User: Here are the two chains. The target is a Roadblock/LAMTOR2 domain-containing protein from Candidatus Lokiarchaeota archaeon, possibly one domain of a longer chain.
Target sequence: MSTARLTEILKQLIGNGFKAGIFALKDGLPIASQNNKNVNDKMVAAMAAMLADTAERAKADLDLSNMESIKIVYEDACILCRNINVAEGGNSYLLAVLVDKPDSDEVEKYHAQLMDWAVDNGRPILQKLSAL
The starting binder is a minibinder of 82 residues.
Starting sequence: GEAVLQEKKRLIKKLQAQGPAKMVSSKATVFEDDDGNFHVAYKNKDGNHMIAKVSADLDEEADKTRITIYVRKMTPEEIAAS

This is the structural model for those sequences.
Amino acid sequence: MSTARLTEILKQLIGNGFKAGIFALKDGLPIASQNNKNVNDKMVAAMAAMLADTAERAKADLDLSNMESIKIVYEDACILCRNINVAEGGNSYLLAVLVDKPDSDEVEKYHAQLMDWAVDNGRPILQKLSAL
Amino acid sequence: GEAVLQEKKRLIKKLQAQGPAKMVSSKATVFEDDDGNFHVAYKNKDGNHMIAKVSADLDEEADKTRITIYVRKMTPEEIAAS
């Protein structure tokens, strides 16, 4: 299993305008992460706290199969989160990224397209990890 | 689906425990606004008082749920009133 391929996906996201990205298990355990040098410590901490808080609640009884996305909007940034289901009854994974708030609908659509691309390319890798 | 709805329900229960606003039991400091969004107060790990407005969009045709959470620092007035 190669988390290096997940890291490559995240590097491409950062190269196309995202400041940080993480693939994680639904319980908050990170699998791969990348960020650029300009990432504010508060934003990284907010992303980690959001994942940890989601994981805490998921331990109880969460089922993410119908949830497509979570978007967290701060004063000057957004965290975009997507649910990644890899198999019926198997693990659920999350992709979360940090980005500046879009200043137009076109930029927001572009962010969504990049997230779709990353989910589609990450899913087969996560599927193989789930098979262990 | 239900995972997102149950997370929203857990946030609502926390809100109901914290303040007096529109809560039936007078226990929550955070409330449901006129548009049906829920406001959740919490303290982040840096000790800042934060408020999160939780909004859900259910796309029945796609059978998908999209959650938006707007997070900001509480104003000094809100902190004093909580």
Where does it sit?

Advisor: Against one helix and one strand of the target, plus the loops beside them. Binder helix 1 lies near the target helix that carries Met47, Met50, Leu51, Thr54, Ala55, Ala58 and Leu62. Binder strand 4 runs along target strand Ser69 to Val73: the backbones of Thr65, Ile67, Ile69 and Val71 hydrogen-bond to the target's backbone, while Arg66 forms a salt bridge with target Glu68. On the helix, Arg10 rests on target Leu62, and Lys14 sits close to target Arg57, a like charge.

User: How are the mutants judged?

Advisor: Each is compared with the baseline, the best design so far. Nobody has measured binding here; the structures and the effects both come from a structure prediction model.

User: Start with helix 1: valine in place of Pro20.

Advisor: This mutant ranks far better and becomes the baseline. Pro20 has no steady contact with the target, and Val20 only grazes target Leu51, so the new side chain's own contacts explain little. The whole pose shifts, though. Lys8 now hydrogen-bonds to the backbone of target Asp63 and rests on target Leu64, and Ile12 reaches target Ala55, while Arg10 and Lys14 let go of Leu62 and Arg57. Proline fits poorly inside a helix, so removing it may help helix 1 settle.

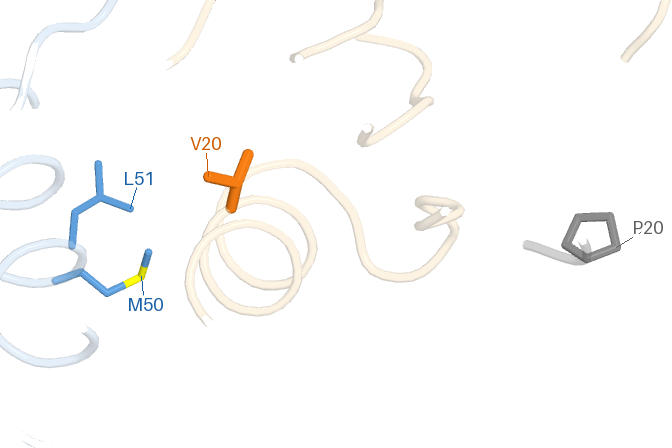
Valine (orange) in place of the binder's Pro20 (gray), with target Met50 and Leu51 in blue and the old binder laid onto the new pose. Each close-up shows one of several predicted models, with close polar atoms joined by dashes; the discussion ignores those that don't recur across predictions.

User: Next, three mutations together: lysine in place of Ile12, aspartate in place of Arg66 and methionine in place of Val71.

Advisor: Together they are predicted to be strongly damaging, so the baseline stays. Lys12 keeps target Leu64 but loses Ala55. Asp66 gives up the salt bridge with target Glu68 and hydrogen-bonds to target Ser69 instead. Met71 keeps the backbone bonds to target Val73 and the contact with Tyr74, and adds Ile72. The mutant can't say which mutation does the harm; one plausible contributor is the charge that Lys12 brings to a largely greasy patch.

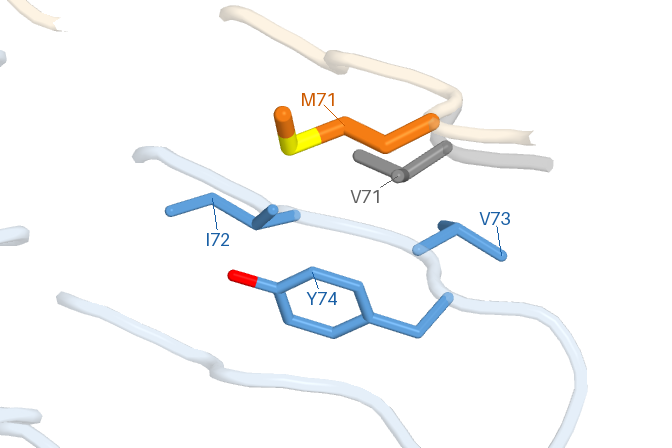
Methionine in place of the binder's Val71, with target Ile72, Val73 and Tyr74.

User: What does aspartate in place of Val71 do by itself?

Advisor: It ranks worse, and the baseline is unchanged. Position 71 is on strand 4, and its listed contacts survive: backbone bonds to target Val73 and packing against Tyr74. Farther off, Gln16 loses its contact with target Leu51. The contacts don't really account for the drop, though a charged side chain is probably a poorer neighbor for the tyrosine ring than valine is.

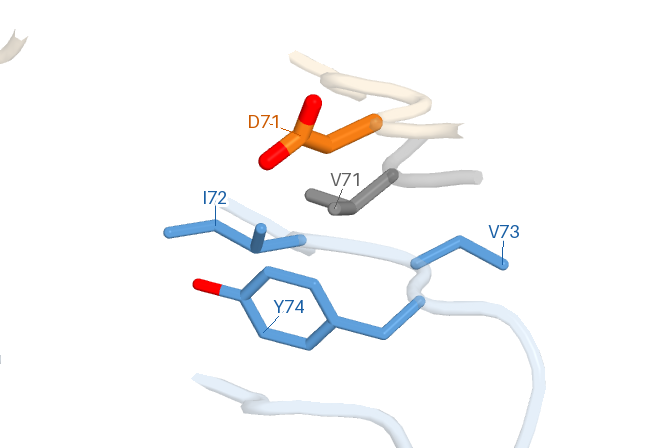
Aspartate in place of the binder's Val71, with target Ile72, Val73 and Tyr74.

User: Back on helix 1, try alanine in place of Gln16.

Advisor: Predicted to be tolerated, with no real change in rank, so it isn't carried forward. Gln16 hydrogen-bonds to the backbone of target Leu51 and packs against Leu51 and Thr54; Ala16 keeps only a light touch on Thr54. Lys8 also loses its contacts with target Asp63 and Leu64. In exchange, Ile12 moves from target Ala55 to Leu62 and Met67, and Leu15 meets Arg57. Those new contacts may offset the losses.

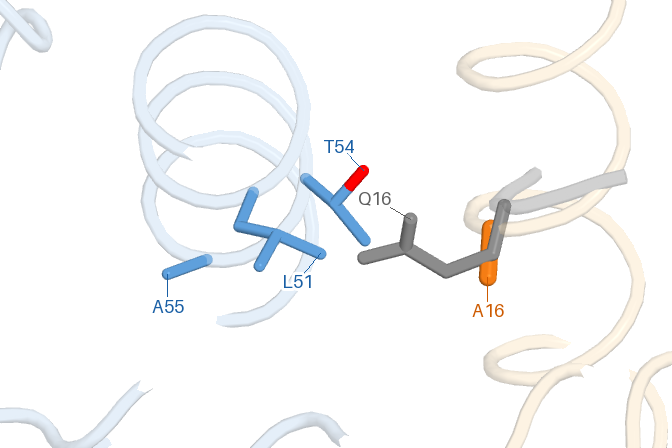
Alanine in place of the binder's Gln16, with target Leu51, Thr54 and Ala55.

User: Now another trio: serine in place of Leu58, leucine in place of Ile67 and tryptophan in place of Tyr70.

Advisor: Predicted affinity decreases sharply, and the baseline holds. Leu58, on strand 3, only brushes target Leu64, and Ser58 touches nothing steadily. Leu67 keeps its backbone bonds to target Ser69 and Lys71 and its packing on Ile70, and adds Met67. Trp70 still packs on target Val73. The clearer losses are on helix 1, where Lys8 drops its bond to target Asp63, Leu11 leaves Leu62 and Ile12 leaves Ala55. The contacts don't show which mutation is to blame.

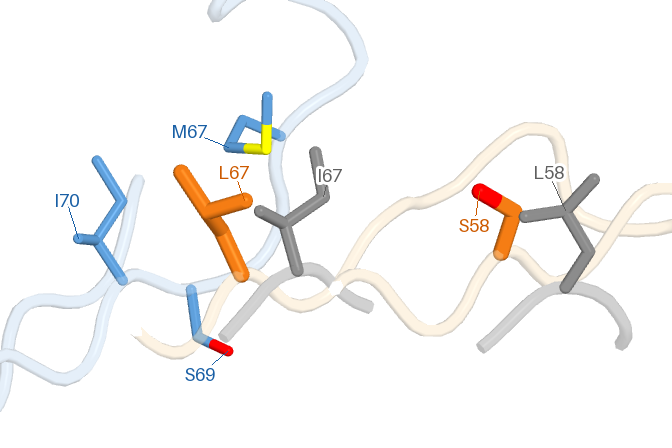
Leucine in place of the binder's Ile67 and serine in place of Leu58, with target Met67, Ser69 and Ile70 and the old binder laid onto the new pose.

User: And serine in place of Gly1 with leucine in place of Ile12?

Advisor: This pair ranks better, and both mutations join the baseline. Residue 1 has no steady target contact before or after. Leu12 stays on target Leu64 but gives up Ala55, while Lys8 gains a hydrogen bond to the backbone of target Leu62. Leucine keeps position 12 greasy, which probably suits the patch, but the contacts don't clearly explain the gain, and the two mutations aren't tested apart.

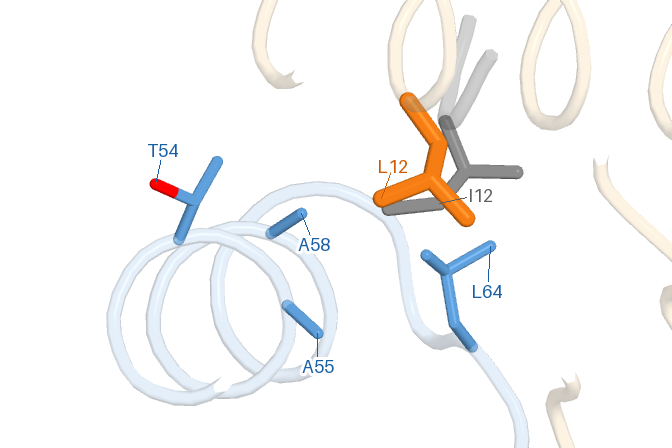
Leucine in place of the binder's Ile12, with target Thr54, Ala55, Ala58 and Leu64.

User: Next, alanine in place of Leu15 on helix 1, together with tyrosine in place of Asp63 at strand 4.

Advisor: The pair is predicted to be harmful, so neither is kept. Leu15 packs on target Ala58; Ala15 just grazes Thr54 and Ala58. The binder's Asp63 hydrogen-bonds to both the side chain and the backbone of target Asn66, whereas Tyr63 only packs against Ser65 and Asn66. New hydrogen bonds from Lys64 and Thr65 to target Ser65 don't make up for it. Lost greasy surface at position 15 may contribute, but the two effects can't be separated.

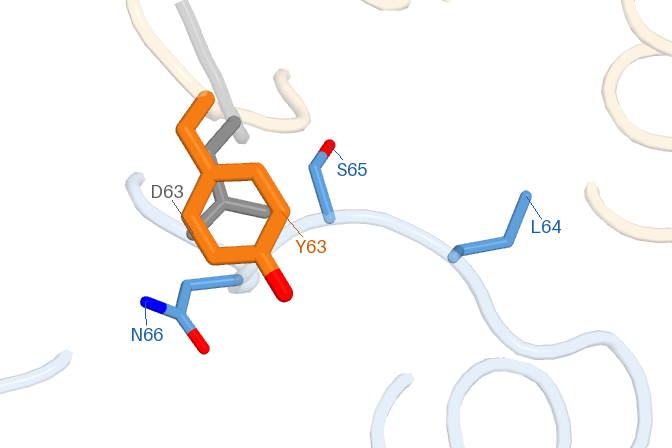
Tyrosine in place of the binder's Asp63, with target Leu64, Ser65 and Asn66.

User: Arginine in place of Lys64?

Advisor: Harmless by prediction: it ranks about level, and the baseline keeps its lysine. Lys64, on strand 4, packs on target Glu68 and forms a salt bridge with it. Arg64 still packs there, though the salt bridge is no longer seen. Both side chains are positive, which probably suits a glutamate neighbor either way.

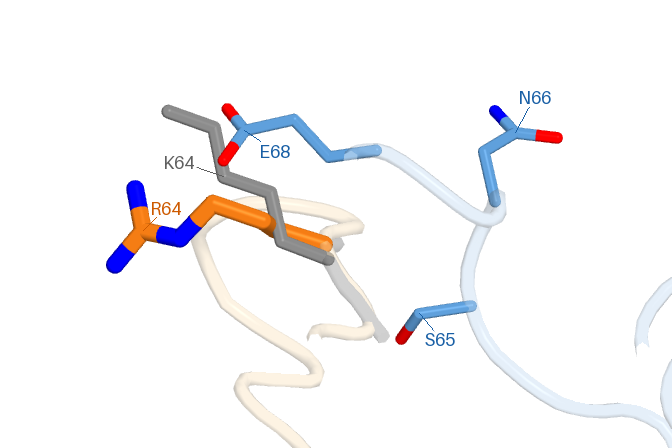
Arginine in place of the binder's Lys64, with target Ser65, Asn66 and Glu68.

User: Then phenylalanine in place of Val20, glutamine in place of Glu60 and threonine in place of Tyr70.

Advisor: That mutant ranks far worse, and the baseline stands. All three positions lose contact. Val20's light touch on target Met50 and Leu51 disappears, as does Glu60's on Ser65, and Thr70 only skims Val73, where Tyr70 packs. Lys8 also loses its bond to target Asp63. Threonine's smaller side chain may cover Val73 less well, but the blame can't be divided among the three.

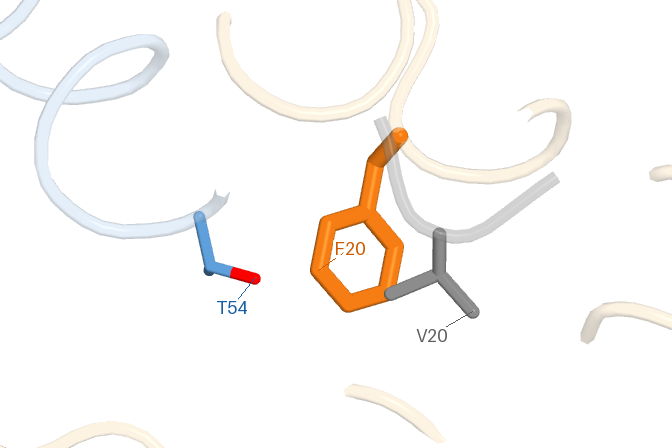
Phenylalanine in place of the binder's Val20, with target Thr54 and the old binder laid onto the new pose.

User: What about aspartate in place of Asn37 and lysine in place of Asp46?

Advisor: No real change is predicted, and neither is adopted. Residue 37 is on strand 2 and residue 46 in a loop, and neither has a steady target contact before or after. Being away from the interface probably explains why even changes of charge matter little here.

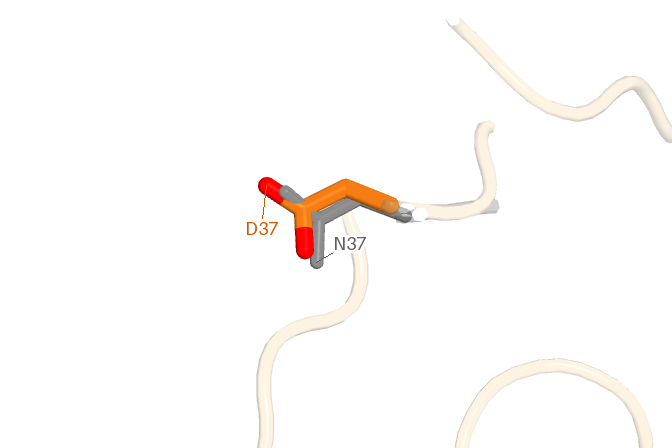
Aspartate in place of the binder's Asn37, with no target residue close enough to be drawn.

User: Glutamate in place of Asp57, with proline in place of Glu61?

Advisor: Also tolerated, with the rank essentially level and the baseline unchanged. Residue 57 is on strand 3 and residue 61 in a loop; neither meets the target in either version. Glutamate keeps the negative charge at 57, so little is likely to change there.

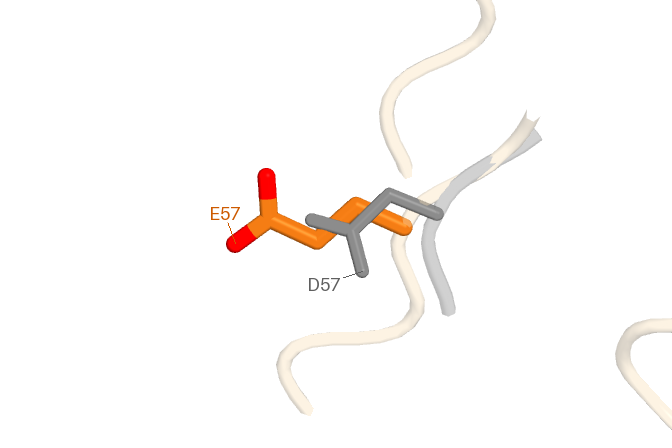
Glutamate in place of the binder's Asp57, with no target residue close enough to be drawn.

User: Now asparagine in place of Leu12 and leucine in place of Lys64.

Advisor: Predicted to diminish binding severely; the baseline remains. Asn12 still packs on target Leu64, and Leu64 of the binder still packs on target Glu68, but without a salt bridge. Other bonds go too: Lys8 to the backbone of target Asp63, Gln16 to the backbone of Leu51, and the backbone pairing of Thr65 with Ser69. A polar side chain at 12 is probably a poor match for the greasy patch, though the leucine at 64 may share the blame.

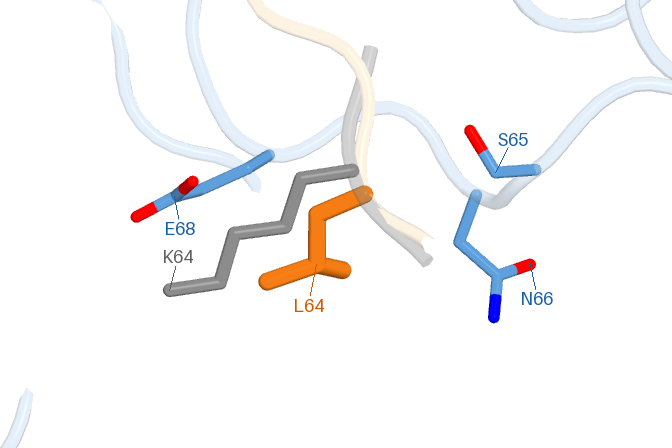
Leucine in place of the binder's Lys64, with target Ser65, Asn66 and Glu68.

User: Tyrosine in place of Lys8?

Advisor: Far worse in rank, and this time a single mutation is responsible. Lys8, on helix 1, hydrogen-bonds to the backbones of target Leu62 and Asp63 and packs on Leu64. Tyr8 keeps only the Leu64 contact. Lys64 also loses its salt bridge with target Glu68. The likely reason is that the neutral ring doesn't replace lysine's hydrogen bonds.

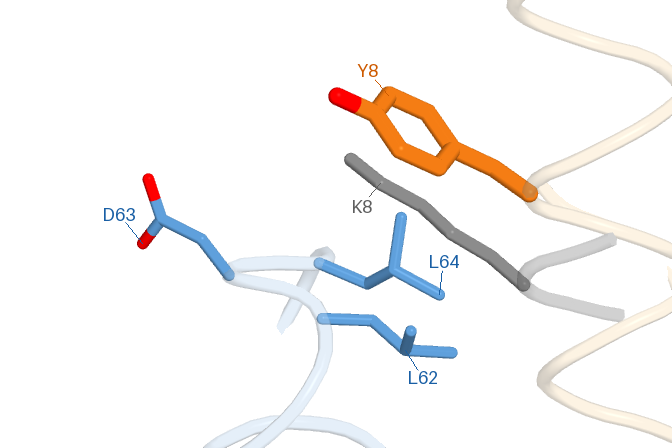
Tyrosine in place of the binder's Lys8, with target Leu62, Asp63 and Leu64.

User: Valine in place of Ile67, in the middle of strand 4?

Advisor: It ranks worse, so isoleucine stays. The backbone bonds to target Ser69 and Lys71 persist, but the side chain trades Ile70 for Met67. Nearby, Thr65 loses its backbone pairing with target Ser69, and the binder's Asp63 loses its bond to the Asn66 side chain. Valine is smaller, and probably fills the space less well.

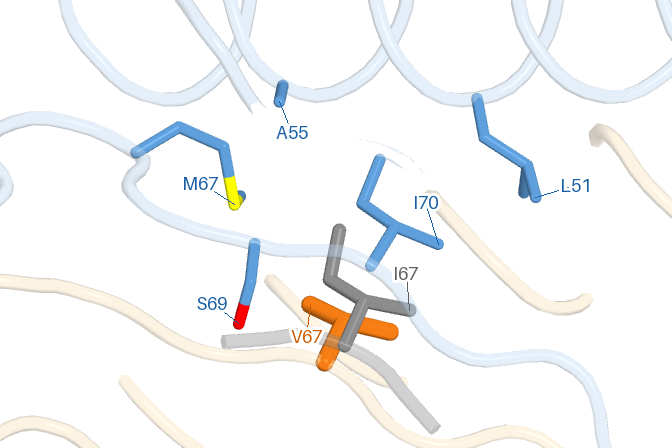
Valine in place of the binder's Ile67, with target Leu51, Ala55, Met67, Ser69 and Ile70.

User: Asparagine in place of Arg66?

Advisor: Tolerated, by prediction: it neither gains nor loses noticeably, and the baseline keeps arginine. Arg66 has a salt bridge with target Glu68. Asn66 gives that up and hydrogen-bonds to both the side chain and the backbone of target Ser69. One polar interaction probably stands in for the other.

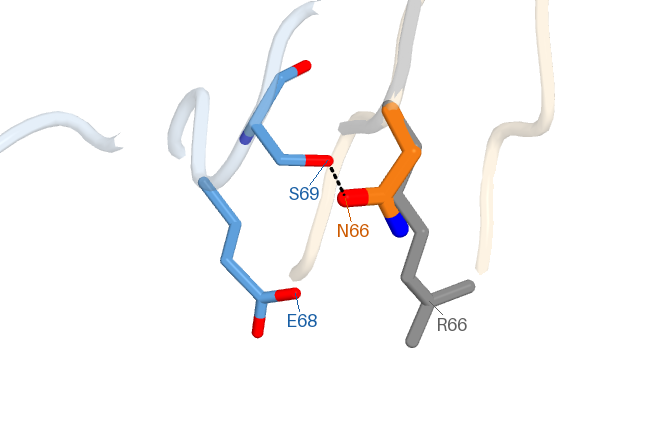
Asparagine in place of the binder's Arg66, with target Glu68 and Ser69.

User: Next, alanine in place of Gly19, isoleucine in place of Ala41 and glutamate in place of Asp57.

Advisor: Predicted affinity increases, and all three enter the baseline. Gly19, on helix 1, barely meets target Met50; Ala19 packs on Thr54. Residues 41, on strand 2, and 57 have no steady target contact in either version. Alanine favors a helix more than glycine does, so position 19 may well contribute, but the isoleucine at 41 can't be ruled out. Glutamate at 57 made no real difference when paired with proline at 61.

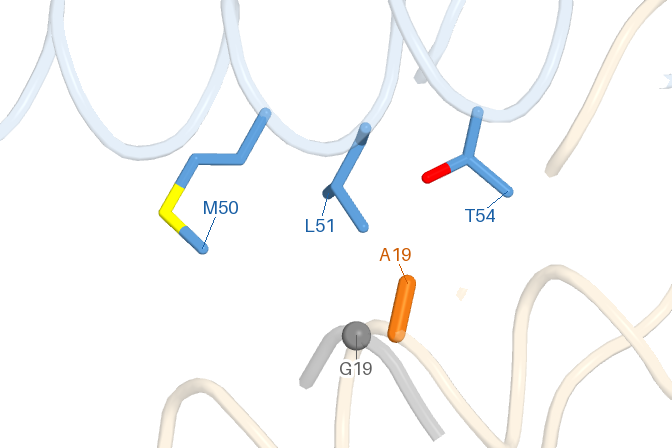
Alanine in place of the binder's Gly19, with target Met50, Leu51 and Thr54.

User: Arginine in place of Ala21, serine in place of Gly36 and lysine in place of Asp46?

Advisor: Harmless again, with no meaningful shift, and none is carried forward. Residue 21 on helix 1, residue 36 on strand 2 and residue 46 in its loop all lack steady target contacts, old or new. That distance probably explains the tolerance.

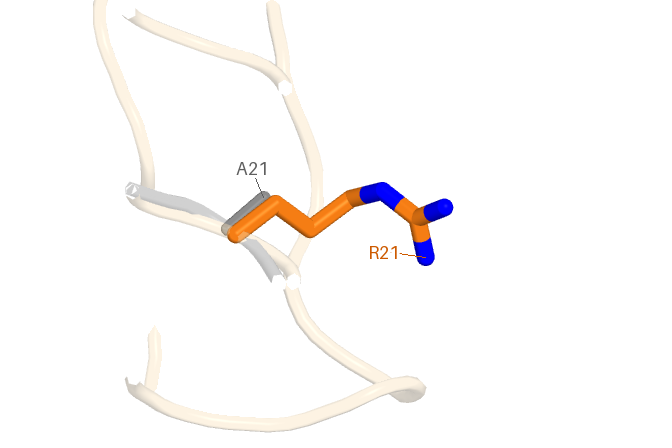
Arginine in place of the binder's Ala21, with no target residue close enough to be drawn.

User: And tryptophan in place of Thr68 with aspartate in place of Ile69?

Advisor: Strongly damaging, by prediction, and the baseline stays. Thr68 packs on target Lys71. Ile69 packs on Leu51 and Ile72, and its backbone pairs with Lys71 and Val73. With both mutations the model no longer settles on a reliable placement, so the new contacts can't be read. A charge where Ile69 meets greasy side chains is a likely problem, but tryptophan's share is unknown.

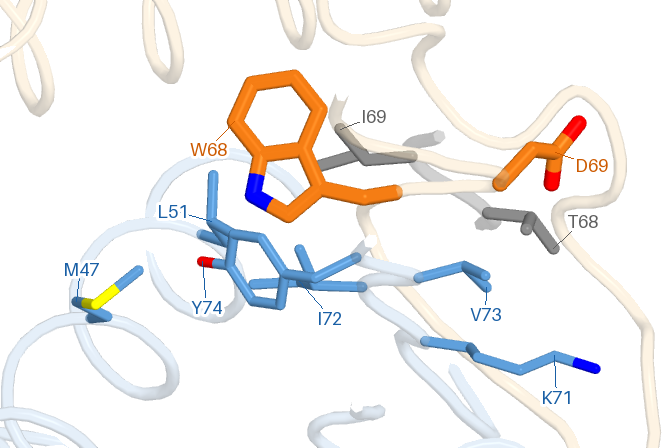
Aspartate in place of the binder's Ile69 and tryptophan in place of Thr68, with target Met47, Leu51, Lys71, Ile72, Val73 and Tyr74 and the mutant laid onto the earlier design's pose.

User: So which design comes out best?

Advisor: The baseline that gained Ala19, Ile41 and Glu57. It also carries Ser1, Leu12 and Val20, and it ranks far better than the start.
Final sequence: SEAVLQEKKRLLKKLQAQAVAKMVSSKATVFEDDDGNFHVIYKNKDGNHMIAKVSAELDEEADKTRITIYVRKMTPEEIAAS

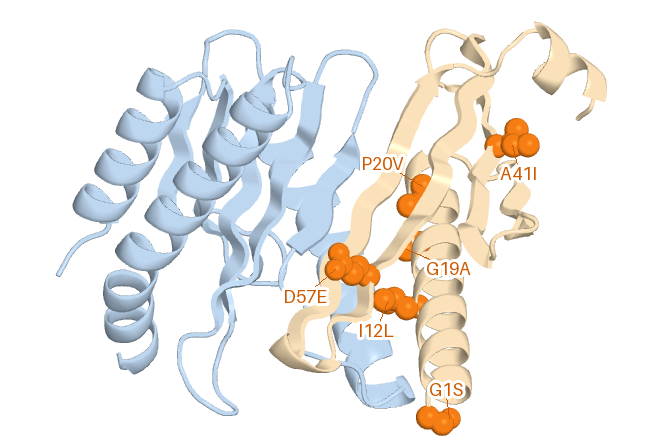
The whole final complex, with the target in pale blue, the binder in pale orange and the side chains that differ from the start as orange spheres.

User: What does this target want from a binder?

Advisor: The predictions favor two elements working together: a helix over the target's greasy helix, and a strand paired with Ser69 to Val73.

On the helix, lysine at 8 is the clearest need, since tyrosine alone costs a great deal. Position 12 favors a greasy side chain: leucine is in a mutant that ranks better, while lysine and asparagine appear only in mutants that rank far worse, always with other mutations. Valine at 20 is much preferred to proline. Alanine at 19 looks useful but isn't isolated. Leucine at 15 and aspartate at 63 are worth keeping, since replacing both hurts. Glutamine at 16 can become alanine.

On the strand, keep isoleucine at 67, where valine alone is worse, and valine at 71, where aspartate alone is worse. Isoleucine at 69 and tyrosine at 70 look valuable, though they were changed only alongside other residues. Next to target Glu68, position 64 accepts lysine or arginine, and 66 accepts arginine or asparagine.

Avoid placing charge among the greasy contacts, and proline within the helix. Positions without target contact, such as 21, 36, 37, 46, 57 and 61, are forgiving in the changes tried, so they offer freedom but little predicted gain.